Designing a minibinder for a pyridoxamine 5'-phosphate oxidase-like protein

The target is a pyridoxamine 5'-phosphate oxidase-like protein from Micrococcaceae, possibly a single domain of it.

Target sequence: MARQAGTVQSMHNDPPQPPTEVLDAGTCWDLLHGVSVGHLAVLVDGYPEVFPVNYKVDQQSVIFRTGEGTKLRAAGGPLAVALEADGHDDVQAWSVLVKGNAVILEPSEELLSGAGLTLFPWQAGEKDHFVRIVPTSVSGRRFTITSPLTWWNHVGQRAGRDTA

Starting binder: MLLKSETESFTTRRGTRVDQRTEFWRDDDGRYYVVQTRRSIYPSGRVRYVRKVLDLYGNLLEEEEYD

In silico complex, binder last:
């Protein structure tokens, strides 16, 4: 009877979906540091707008460049925004959300001696602004990718011949 | 005086290998400027160099290109 327990567990061998892991702030910033493209969400006339930005993490804040900096300045103050970034490998996916206020930065020795230099533009004629998101919160989730993938299809077709 | 530099290397989809260096400088008068250099190596084997000097706002001050 004890030998048959292994067979029962093999029949139940779809792994239980591991729970979504809520990430601490340090992990969130580490994940953000490893990616260079995020999606900036802003409210424009009361409606959300989302567009991609190249960004850098700078001491638990985010810096990016935008051609829309003049419109942000004309709004007369910090603008509440969010930045989302995500990533995955074959087994896990994650997303991180930074909420905060967008602040237009003037070019300075401090900015260009730090994280801003990597964002310096190569293309001539771009009149972009540097923007910092001063965070009010950072949150993230990480979860196991358990969706049927092509190998699930291959295993299902071949599992009658191969032991799993 | 060189204050900071960054380098980046990548290959484009067409197979051009690019090496880029961005340098942040201060001159003896206390003016700041940025120097960017890019070496592109095309699949044909042709090599192209571009050097730019820019102000802090990214306005082009000087540009030089050579093979």
């Amino acid at each position: 009877m004890a030998r048959q327990a292994g067979t029962v567990q093999s029949m139940h061998n779809d792994p239980p979906q591991p729970p979504t892991e809520v990430l601490d702030a340090g992990t969130c910033w580490d994940l953000l540091h490893g990616v260079s493209v995020g999606h900036l969400a802003v409210l424009v006339d009361g409606y959300p707008e989302v567009f991609p930005v190249n960004y850098k993490v700078d001491q638990q804040s985010v810096i990016f460049r935008t051609g829309e900096g003049t419109k942000l300045r004309a709004a007369g103050g910090p603008l509440a925004v969010a930045l989302e970034a995500d990533g995955h490998d074959d087994v896990q996916a994650w997303s991180v959300l930074v909420k905060g206020n967008a602040v237009i930065l003037e070019p300075s020795e401090e900015l260009l001696s730090g994280a801003g230099l990597t964002l310096f533009p190569w293309q001539a004629g771009e009149k972009d602004h540097f923007v910092r998101i001063v965070p009010t919160s950072v949150s993230g989730r990480r979860f196991t990718i358990t969706s049927p993938l092509t190998w699930w299809n291959h295993v299902g077709q071949r599992a009658g011949r191969d032991t799993a | 005086m060189l204050l900071k530099s960054e380098t980046e290397s990548f290959t484009t989809r067409r197979g051009t290998r690019v090496d880029q260096r961005t340098e942040f400088w201060r001159d003896d008068d206390g003016r700041y400027y940025v120097v960017q250099t890019r070496r592109s190596i095309y699949p044909s084997g042709r090599v192209r160099y571009v050097r730019k000097v820019l102000d802090l706002y990214g306005n082009l001050l000087e540009e030089e290109e050579y093979d």

All structures and outcomes here are computed rather than measured, so experiments could tell a different story.

Relative to the starting design, G58->Q makes a poorer predicted binder. G58 sits in a binder loop and only grazes the target's F120. With glutamine there, the complex has no reliable placement, and so faint an original contact does little to explain why. The starting design remains the incumbent.

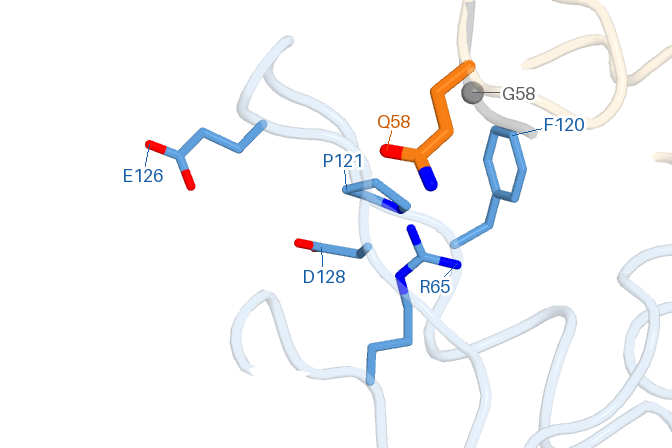
G58->Q beside target R65, F120, P121, E126 and D128, with the old side chain gray, the new one orange and target residues blue. Each close-up shows one of several predicted models, with close polar atoms joined by dashes; only those that persist from model to model count as bonds in the text.

On this prediction, E6->F would make binding much weaker. E6, on the binder's first strand, lies against target L117, and the phenylalanine version cannot be placed with confidence. A greasy neighbor might seem to welcome it, but the rigid ring may be too bulky for the space.

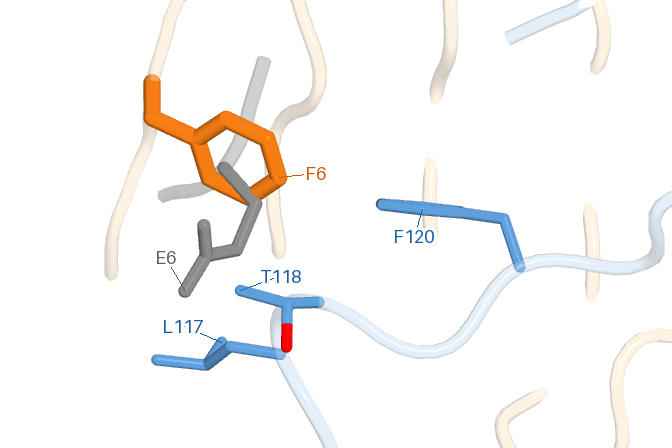
E6->F with target L117, T118 and F120.

The swap D55->S leaves the modelled complex about as stable as before. Either side chain at this binder loop position merely brushes target F120, so the charge seems to matter little. Binder Y57 picks up a hydrogen bond to target E106 without evident benefit, and the incumbent stays.

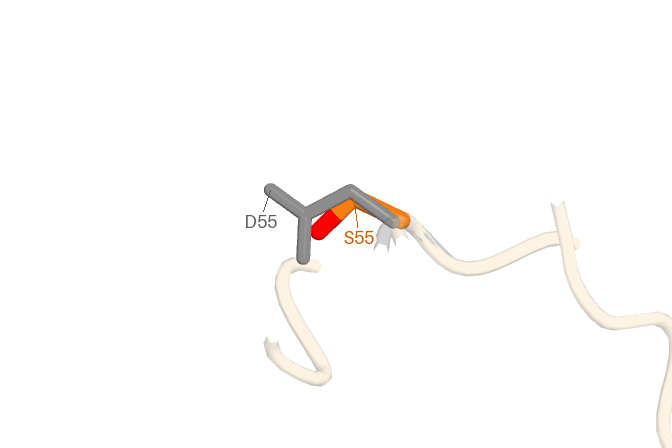
D55->S, with no target residue close enough to draw.

If the binder takes on L3->F, its predicted engagement with the target is badly impaired. L3, on the first strand, rests against E109 in a target helix. Phenylalanine leaves the binding mode uncertain, perhaps because a broad ring cannot settle where leucine does.

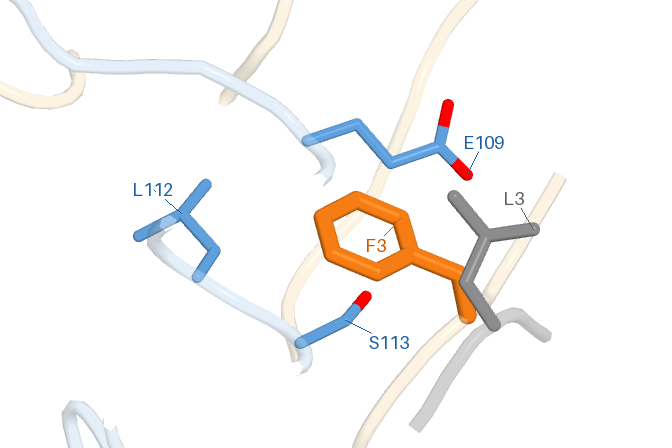
L3->F with target E109, L112 and S113.

The next candidate, L56->M, is computed to bind far more weakly than the incumbent. From a binder loop, L56 nestles against target P107 and L112, whereas methionine yields no dependable arrangement. Both are hydrophobic, so the compact, branched shape of leucine is probably what counts.

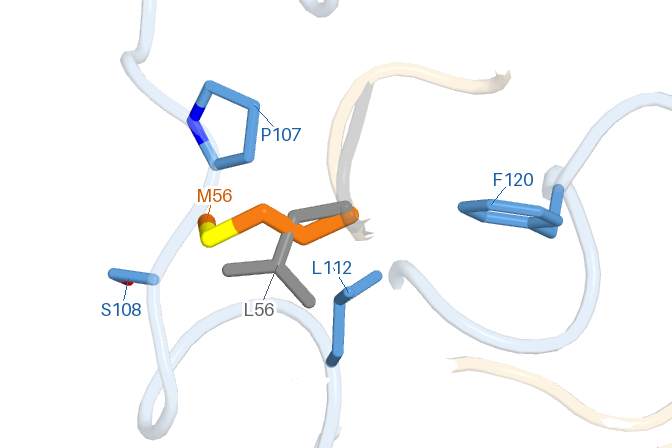
L56->M laid onto the earlier design's pose, with target P107, S108, L112 and F120.

The binder bearing R38->Q performs like the incumbent in the prediction. Arginine and glutamine both lean on target W122 from the binder's third strand. Binder Q20 joins the packing around that tryptophan while V50 and K52 drop out of it, apparently an even trade. The swap is not kept.

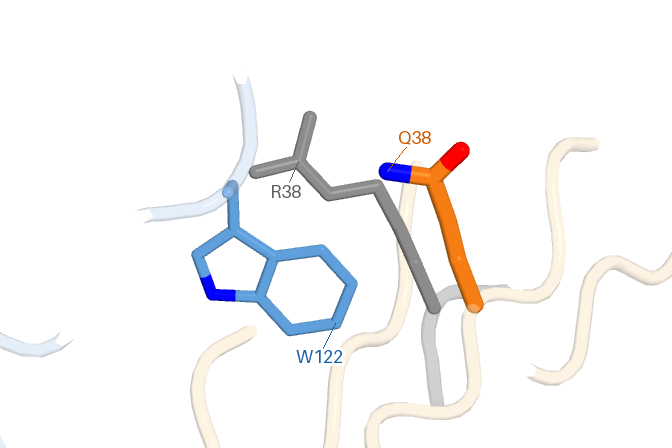
R38->Q with target W122.

Relative to the incumbent, F24->Y makes a much poorer predicted binder. F24 reaches from the binder's second strand to target E109, L112, S113 and L117. Tyrosine adds only a hydroxyl, yet no convincing complex emerges. The likely reading is a snug, largely nonpolar site with little room for an extra polar group.

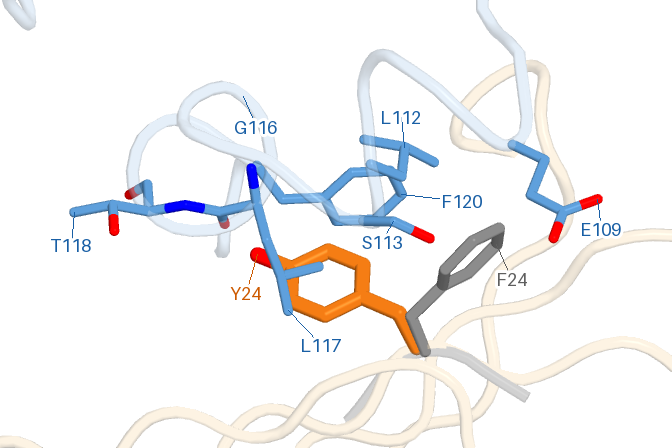
F24->Y laid onto the earlier design's pose, with target E109, L112, S113, G116, L117, T118 and F120.

On this prediction, K4->Y would weaken binding sharply. The binder's first-strand lysine lies along target S113, G114 and L117, and with tyrosine the docking becomes unreliable. A slender, flexible chain can presumably follow that surface where a ring cannot.

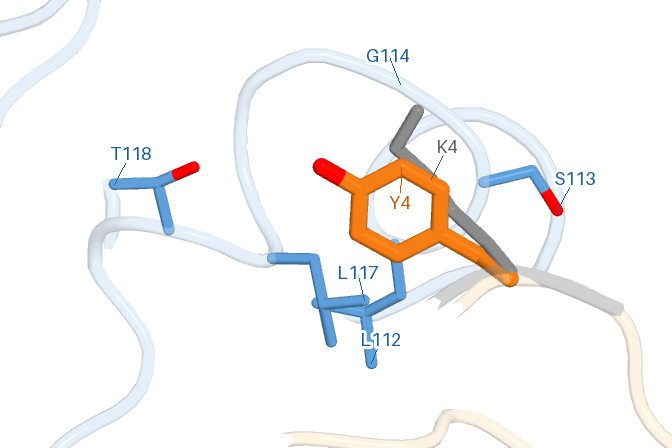
K4->Y laid onto the earlier design's pose, with target L112, S113, G114, L117 and T118.

The swap G58->E greatly destabilizes the modelled complex. The binder gives up glycine's light touch on target F120 and has no trustworthy pose. A negative charge near target D128 could explain why this fares worse than glutamine, though that is conjecture.

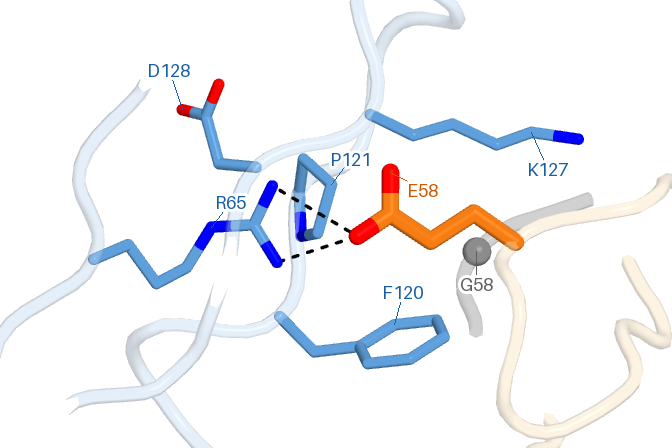
G58->E with target R65, F120, P121, K127 and D128.

If the binder takes on F24->V, its engagement is expected to be severely impaired. Valine is probably too short to span target E109, L112, S113 and L117 as the ring does, and its placement is unresolved. Together with the tyrosine result, this suggests the site is particular about both size and polarity.

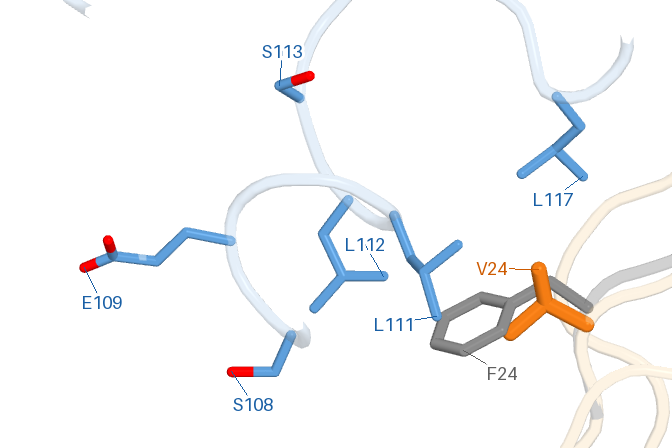
F24->V with target S108, E109, L111, L112, S113 and L117.

The candidate Q36->H + K52->R is computed to bind more weakly than the incumbent. From the binder's third and fourth strands, Q36 and K52 flank target W122 and hydrogen bond to the backbone of P121 and W122, respectively. The double variant has no well-defined pose, and this result alone cannot apportion the blame.

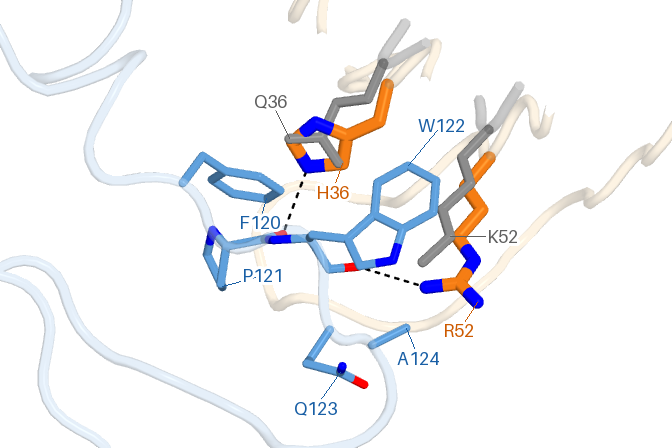
Q36->H + K52->R with target F120, P121, W122, Q123 and A124.

The binder bearing K52->R + L54->Q outperforms the incumbent in the prediction. R52 preserves lysine's contact with target W122 and its hydrogen bond to that backbone. Q54, also on the fourth strand, keeps leucine's contact with target F120 and extends to A124. Elsewhere, binder K4 hydrogen bonds to the target's G114 backbone, E6 meets target T118, and G58 forms a backbone-to-backbone hydrogen bond with target G125.

The binder seems to seat more fully, although neither swap can be credited alone. Since R52 is acceptable here, suspicion for the previous loss shifts toward H36. Both swaps carry forward in the new incumbent.

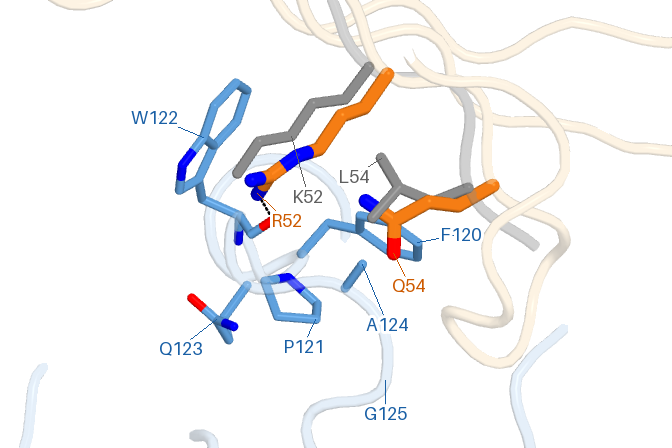
K52->R + L54->Q with target F120, P121, W122, Q123, A124 and G125.

Relative to this incumbent, Y32->V makes a far poorer predicted binder. Y32, on the binder's third strand, both lies against target E109 and hydrogen bonds to it. Valine has neither the reach nor the hydroxyl, which plausibly explains why the complex no longer models convincingly.

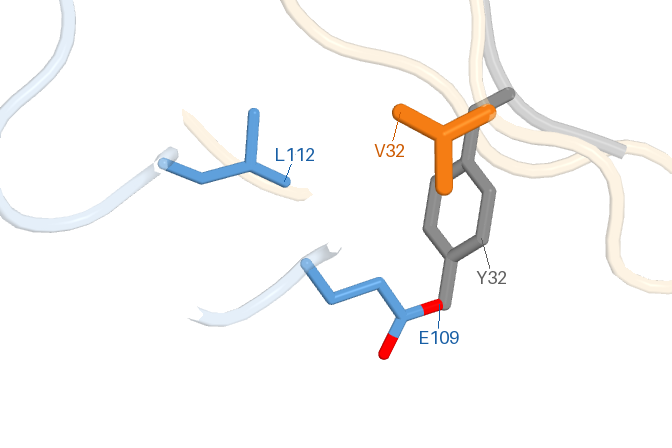
Y32->V with target E109 and L112.

On this prediction, E6->L would make binding stronger. In the incumbent, E6 contacts target L117 and T118 and hydrogen bonds to both the side chain and backbone of T118. Leucine gives up those bonds but keeps the packing, while binder K4 trades its hydrogen bond to target G114 for simple contact.

Covering this patch with a medium-sized hydrophobe is probably worth more than polar bonds that cost glutamate its water. Phenylalanine, tried on the starting design, may have been too large for the same job. L6 joins the incumbent.

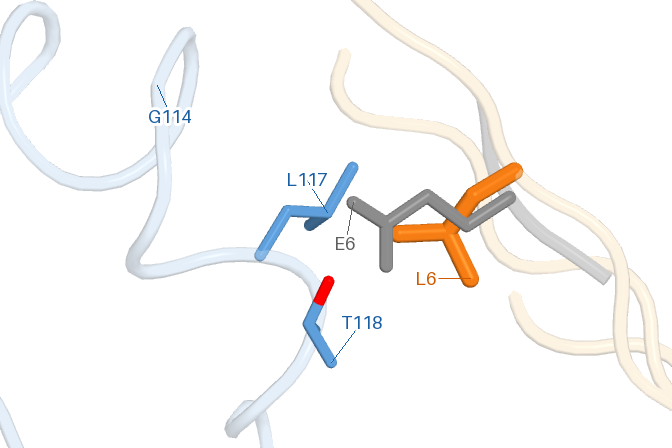
E6->L with target G114, L117 and T118.

The swap L60->F strongly destabilizes the modelled complex. Both side chains touch target A124 from a binder loop, so the ring gains no new partner, and binder K4 loses contact with target G114. That small change hardly accounts for so large a drop. Leucine stays.

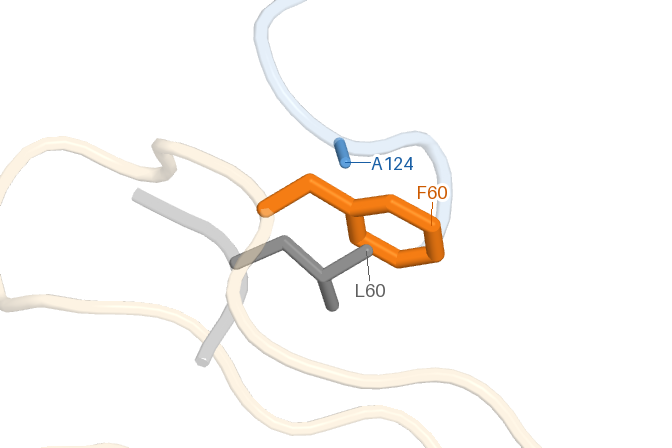
L60->F with target A124.

If the binder now takes on G58->Q, its predicted engagement is enhanced. Glycine only skims target F120 and G125, whereas glutamine settles against F120 and P121 and hydrogen bonds to the D128 backbone. Binder Q54 also gains a hydrogen bond to the target's W122 backbone.

This same swap hurt the starting design. The intervening changes, perhaps nearby Q54 in particular, seem to have positioned the loop so that glutamine can find partners. Q58 is carried forward.

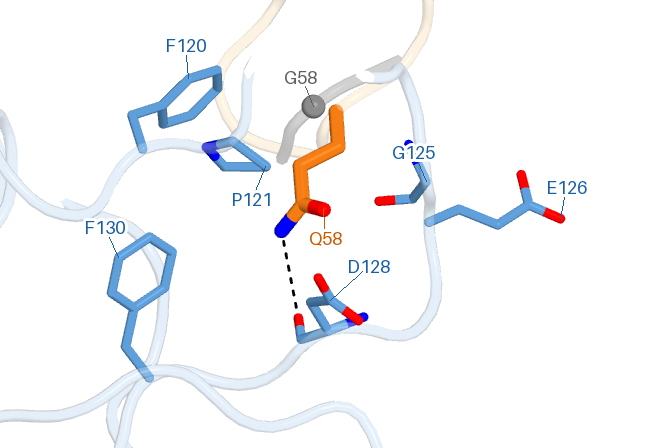
G58->Q with target F120, P121, G125, E126, D128 and F130.

The candidate L6->D + Q36->H is computed to bind far more weakly than the incumbent. D6 hydrogen bonds to target T118 but abandons leucine's packing against L117 and T118. H36 retains glutamine's hydrogen bond to the target's P121 backbone and its contact with W122, and adds F120.

The rest of the interface shifts too. Binder L3 and F24 leave target E109 and K4 leaves S113, despite new contacts from the binder to target S108, L111 and G114. Lost hydrophobic cover is a plausible cause, but H36 appears in both losing pairs and neither swap is isolated. The incumbent stands.

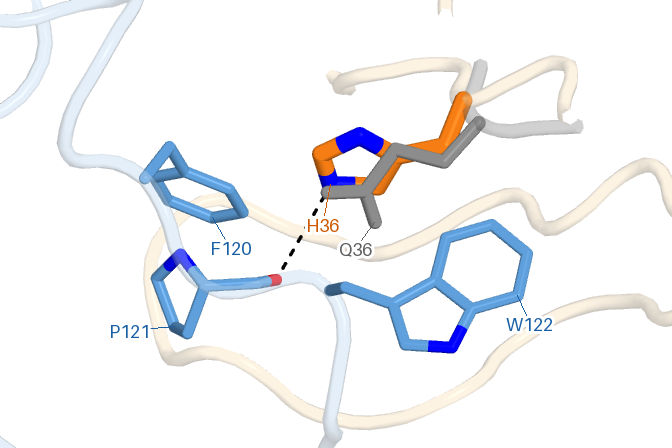
The Q36->H swap with target F120, P121 and W122.

The best design overall carries E6->L + K52->R + L54->Q + G58->Q. It is predicted to bind far better than the start, with a confidently modelled interface.

Final binder: MLLKSLTESFTTRRGTRVDQRTEFWRDDDGRYYVVQTRRSIYPSGRVRYVRRVQDLYQNLLEEEEYD

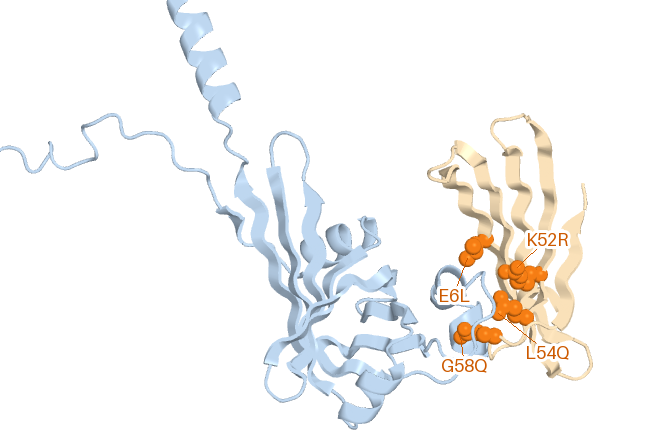
The whole final complex, target pale blue and binder pale orange, with side chains that differ from the start as orange spheres.

Along the target's helical stretch from E109 to T118, the predictions favor closely fitted side chains: phenylalanine at binder position 24, leucines at 3 and 6, and a slender lysine at 4, with L56 covering target P107 and L112. Target E109 is best served by the hydrogen bond from binder Y32, accompanied by a salt bridge from R26.

Along the target loop from F120 to D128, they favor flexible polar side chains that both pack and hydrogen bond to the backbone: binder Q36, R52 and Q54, plus Q58 once the other swaps are in place. Binder positions 38 and 55 tolerate the polar replacements tried. The predictions argue against aromatic rings at binder positions 3, 4, 6 and 60, tyrosine or valine at 24, valine at 32, methionine at 56 and, at least on the starting design, glutamate at 58. Aspartate at 6 and histidine at 36 are suspect, though seen only in combinations.